# Designing a nanobody against an archaeal SRP19

Target, the signal recognition particle 19 kDa protein of a Thermoprotei archaeon: MKGRDYLVIWPVYFDLNRSRSEGRKVAKKYAIPNPSLRDLVEAIKKLGLEHIVEENKYYPKFWWLYKGRVLVKKREPKSKLLKKIGEILRSSYELSGKRK

Starting nanobody (VHH): EVQLLESGGGLVQAGDSLRLSCAASGRISSIYRMGWFRQAPGKEREFVAAIIIRYGVEYYADSVKGRFTISRDNAKNTVYLQMNSLKPEDTAIYYCAARLPLPDGGRSSYDKDYYWGQGTQVTVSS

The nanobody sits along a target helix that presents K84, E87, I88, S91, E94 and L95. CDR1 and CDR2 cover this face, CDR2 also reaches target K46, and CDR3 contacts target E94 and the loop residue K29. Numbering runs sequentially along each chain and follows no antibody scheme.

All structures and outcomes here are computed predictions, not laboratory measurements. Each variant is built on and compared with the template, meaning the best design so far.

## CDR1 and CDR3 along the target helix

R99L+P103F replaces binder R99, which forms a salt bridge with target E94, and P103, which grazes target K29. The predicted effect is strongly negative. No reliable binding pose emerges, plausibly because leucine cannot pair with the glutamate, though losing the proline may also reshape CDR3.

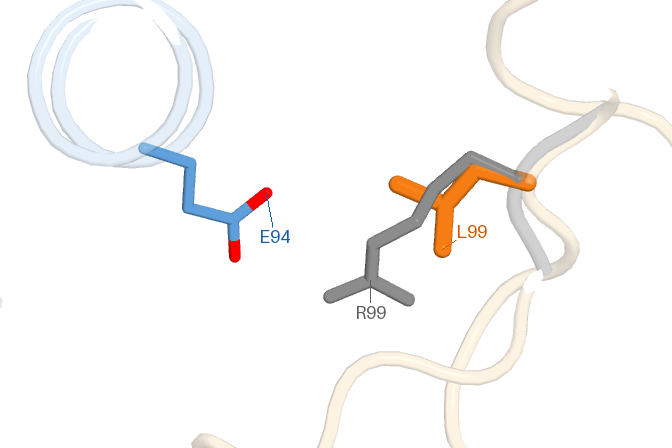
R99L beside target E94, with the old side chain in gray, the new one in orange and the target in blue. Only one of the repeated predictions is pictured each time, with dashes for its possible hydrogen bonds; the description keeps to bonds found in a majority of the models.

In Y32F+S109P, the original Y32 lies against target E87 and hydrogen-bonds to its backbone and to target S91, while S109 has no lasting contact. The modelled interface improves, and this variant becomes the template. F32 keeps the packing without the hydrogen bonds, and P109 stays clear of the target. The contacts do not explain the gain, though proline might stiffen CDR3.

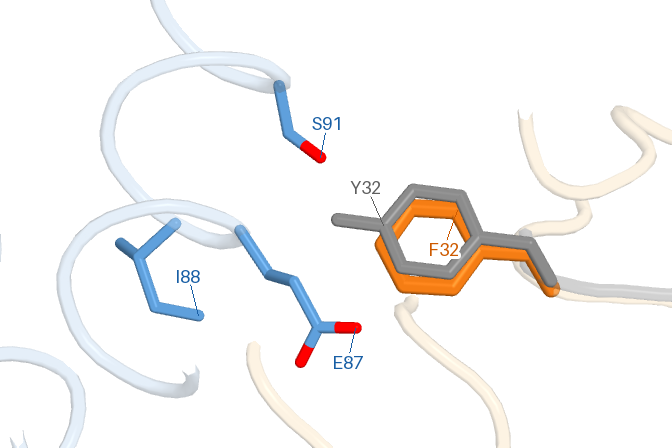
Y32F with target E87, I88 and S91.

R99E+P101G reverses the charge of the binder arginine paired with target E94 and removes a proline that has no regular partner. It is predicted to weaken binding greatly. The pose shifts, and binder E99 sits close to the equally negative E94. Repulsion is a likely cause, perhaps compounded by the flexibility of glycine.

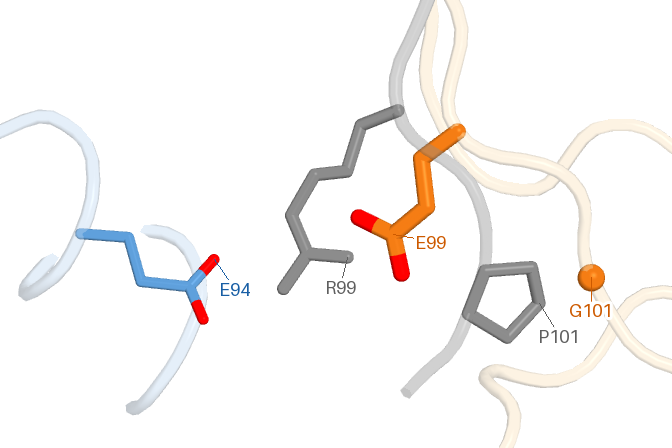
R99E+P101G with target E94.

## CDR2 and the helix from K84 to L95

Y55R+Y114F alters two binder tyrosines: Y55 rests on target K84 and E87 and hydrogen-bonds to the latter, while Y114 brushes target E94 and L95. The pair is expected to hurt badly. The nanobody cannot be placed with confidence, possibly because arginine brings a positive charge next to K84.

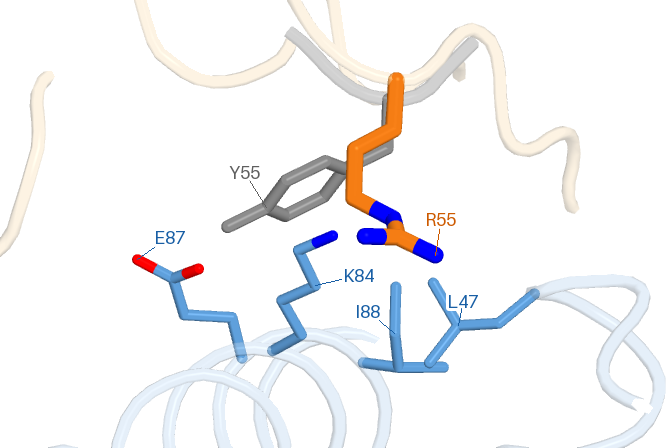
Y55R laid onto the template's pose, with target L47, K84, E87 and I88.

Y55L+Y114V puts aliphatic side chains in place of the same tyrosines, one on target K84 and E87, the other near E94 and L95. Predicted binding is about unchanged, and the template stays. L55 packs against target K84, E87 and I88, V114 makes no consistent contact, and binder R54 gains a salt bridge to E87. Neither ring appears essential, and nonpolar packing may suffice at position 55.

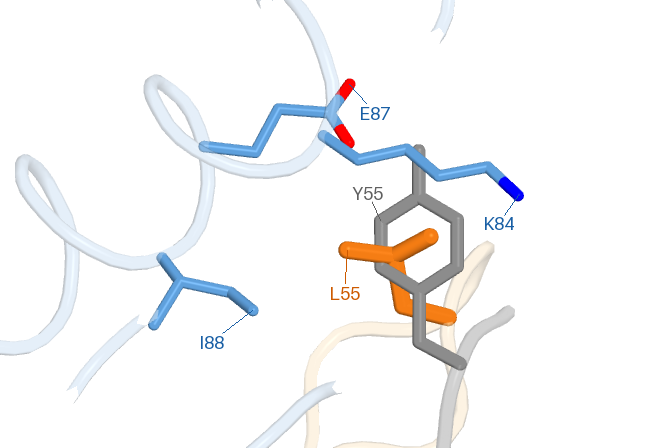
Y55L with target K84, E87 and I88.

With Y55K+Y114L, lysine replaces the ring lying on target K84 and E87, and leucine the one skimming E94 and L95. The modelled interface deteriorates sharply, leaving no dependable pose. Since position 114 tolerates valine, the positive charge near K84 is the likelier cause.

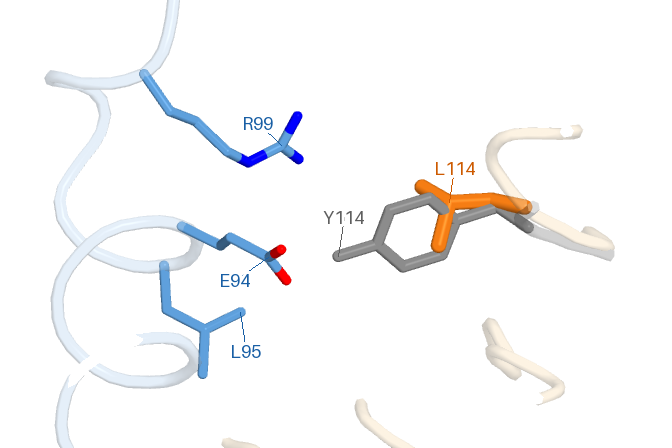
Y114L superimposed on the template's pose, with target E94, L95 and R99.

R33Q+Y55T again changes the tyrosine on target K84 and E87, together with binder R33. That arginine hydrogen-bonds to target S91, packs against S91 and L95, and forms a salt bridge with E94. The variant is predicted to diminish binding severely, and its pose is uncertain. Glutamine lacks the charge and threonine the reach of the old residues, so either could be responsible.

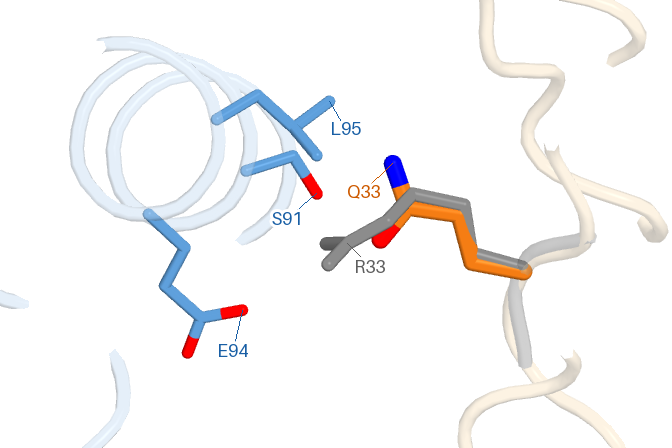
R33Q laid onto the template's pose, with target S91, E94 and L95.

Y55F+Y110Q removes the hydroxyl from the tyrosine bonded to target E87 and replaces Y110, which leans on the target's R99. The predicted effect is roughly neutral, so neither substitution is kept. F55 still lies against K84 and E87. Q110 loses its contact, while the backbone of binder G106 and R107 gains hydrogen bonds to target R90. Packing at position 55 again seems to matter more than hydrogen bonding.

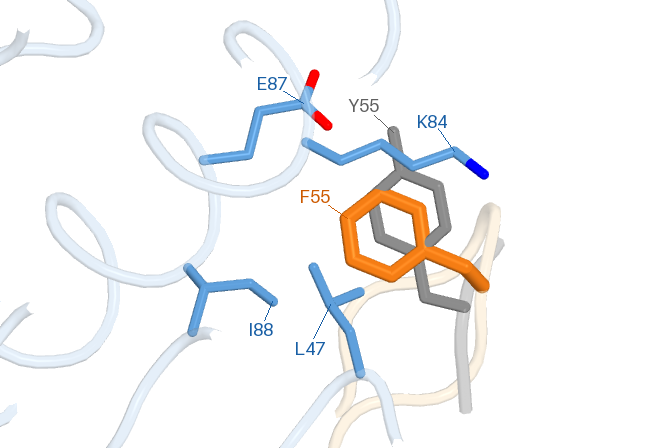
Y55F among target L47, K84, E87 and I88.

Y55Q+D104S exchanges the ring on target K84 and E87 for an amide and removes the aspartate salt-bridged to target K29. This is expected to hurt a great deal. Q55 touches K84 and hydrogen-bonds to its backbone and to E87, while S104 finds no stable partner. Polar bonds may be a poor replacement for nonpolar bulk, although the lost salt bridge could also explain the result.

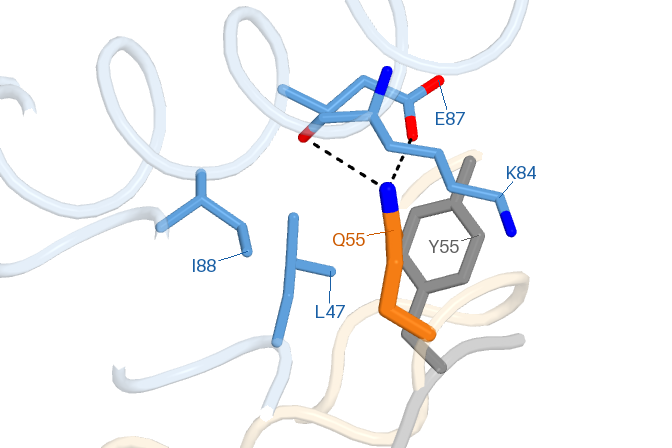
Y55Q with target L47, K84, E87 and I88.

In I52R+R99H, the outgoing binder residues are I52, packed against target I88, and R99, paired with target E94. The predicted effect is heavily negative, with no convincing pose. Arginine probably fits poorly against the hydrophobic I88, and histidine, short and mostly neutral, is an unlikely stand-in at the salt bridge.

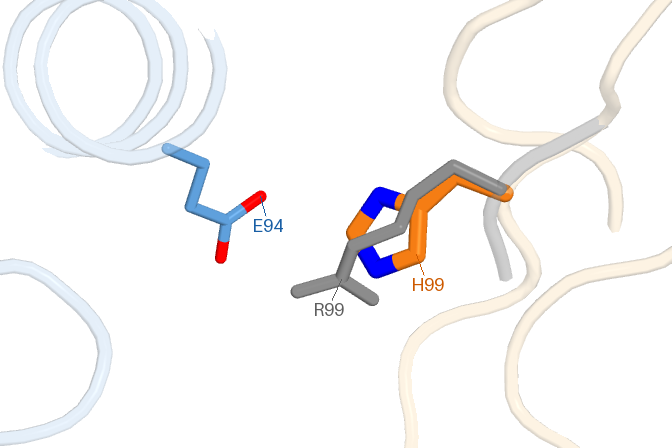
R99H placed on the template's pose, beside target E94.

R33K+R99Q changes both binder arginines that pair with target E94, of which R33 also contacts S91 and L95. It is predicted to weaken binding. K33 keeps a salt bridge but loses the other contacts, and Q99 only just reaches E94. The retained charge may be why the drop is smaller than in the other variants at these positions.

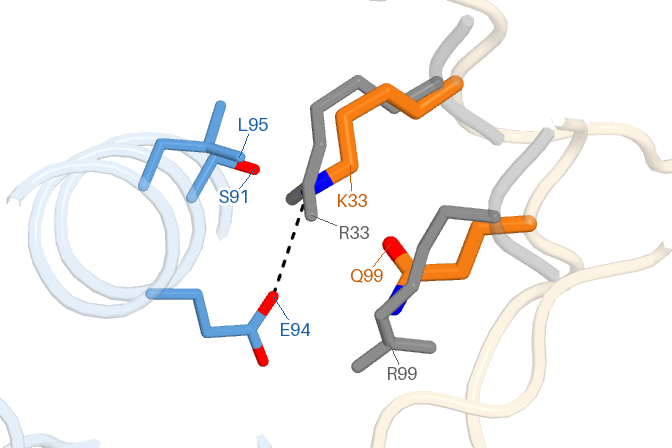
R33K+R99Q with target S91, E94 and L95.

Y55D+E58T replaces the tyrosine on target K84 and E87, along with E58, whose backbone hydrogen-bonds to target K46. The modelled interface deteriorates greatly, and no pose is trustworthy. Aspartate offers little nonpolar surface and may repel E87, though a contribution from threonine cannot be excluded.

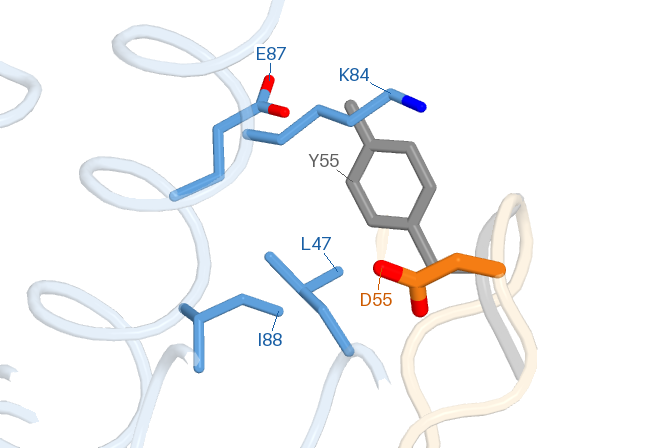
Y55D laid onto the template's pose, with target L47, K84, E87 and I88.

## The CDR3 tip and neighbouring loops

P103N+G106L changes binder P103, in slight contact with target K29, and G106, which has no persistent contact. It is predicted to boost binding and becomes the template. The pose shifts: the N103 backbone hydrogen-bonds to target R90, and L106 settles against target L16, P33, R90 and Y93. Binder L102 also gains packing with target Y30 and E87. Covering this largely nonpolar patch probably helps, but the two substitutions cannot be credited separately.

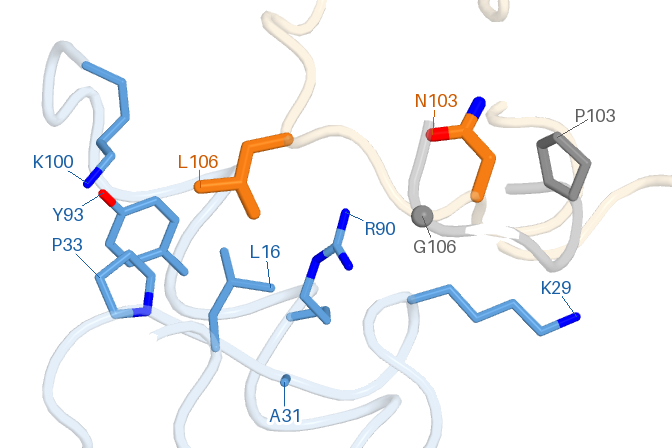
P103N+G106L with the old binder laid onto the new pose, near target L16, P33, R90 and Y93.

R33I+R54K replaces the binder arginine that engages target S91, E94 and L95, and another that lies near the like-charged target K83. The predicted effect is strongly negative. I33 merely grazes S91, K54 has no settled contact, and binder D104 loses contacts with target K28 and K29. Because R54K preserves charge, the loss of R33's interactions is the more plausible cause.

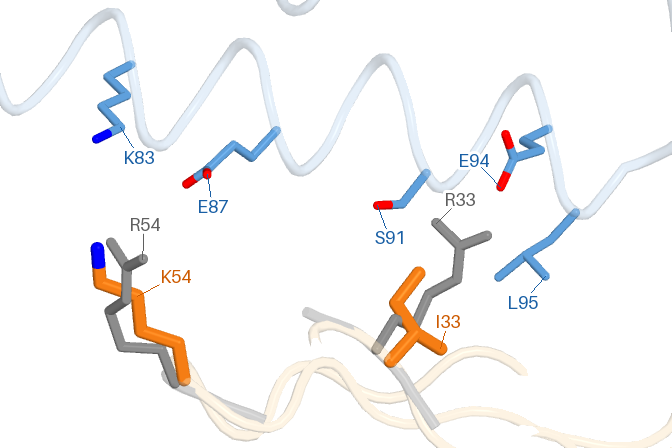
R33I+R54K with target K83, E87, S91, E94 and L95.

F32S+N103R swaps the ring resting on target E87 and the asparagine whose backbone bonds to target R90. The modelled interface holds about level, and the template is retained. S32 hardly meets E87, while R103 keeps the backbone bond, which needs no particular side chain. The ring at position 32 seems dispensable, unless the two effects cancel.

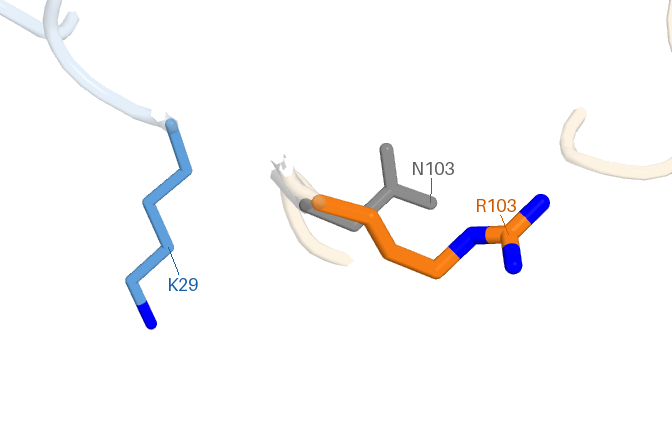
N103R with target K29.

I53L+G105P changes binder I53, which has no regular target contact, and G105, whose backbone hydrogen-bonds to target R90. It is predicted to strengthen binding, and both substitutions are kept. L53 remains out of contact, while P105 packs against target L16 and R90. Binder L106 gives up target P33 and R90, and D104 loses its hydrogen bond to the K29 backbone. Proline may add nonpolar surface and steady the loop, though an indirect effect of L53 is possible.

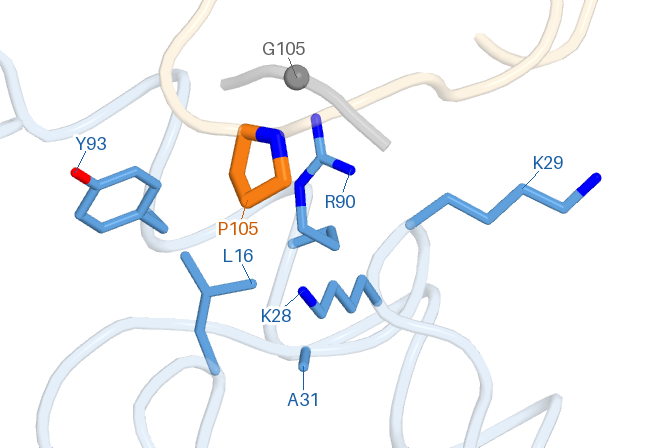
G105P among target L16, K29, R90 and Y93.

## The whole interface

The best design carries Y32F+I53L+P103N+G105P+L106 in place of G106, together with S109P. Its interface is confidently modelled, and it is predicted to bind far better than the starting nanobody.

Final sequence: EVQLLESGGGLVQAGDSLRLSCAASGRISSIFRMGWFRQAPGKEREFVAAIILRYGVEYYADSVKGRFTISRDNAKNTVYLQMNSLKPEDTAIYYCAARLPLNDPLRSPYDKDYYWGQGTQVTVSS

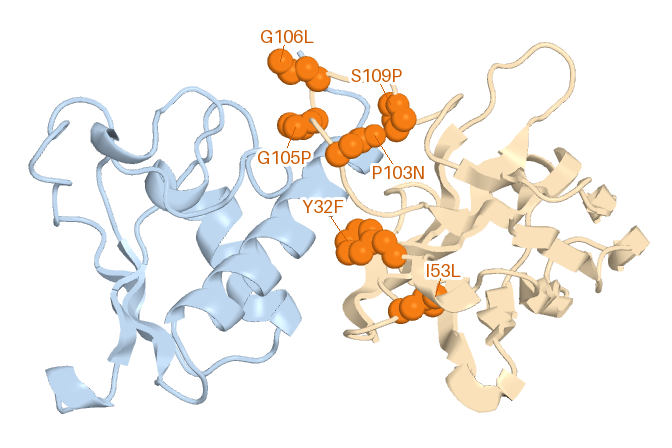
The final complex, with the target in pale blue, the binder in pale orange and side chains that differ from the start as orange spheres.

The predictions favor arginines at binder positions 33 and 99, both paired with target E94, with R33 also covering S91 and L95. Every variant that changes either fares worse, although each carries a second substitution. Position 55 is best served by a sizeable hydrophobic or aromatic side chain against target K84 and E87, whether tyrosine, phenylalanine or leucine. Binder F47, I52, V57 and Y59 supply the surrounding packing on target K46, I88 and L95, though only I52 is varied here.

At the CDR3 tip, the predictions favor nonpolar residues such as L102, P105 and L106 against target Y30, R90 and L16, with a backbone hydrogen bond from position 103 to R90. Binder positions 32, 110 and 114 appear more permissive. The changes they argue against are giving up either arginine at target E94, placing charged or polar non-aromatic residues at position 55 and, less certainly, introducing a charge against target I88.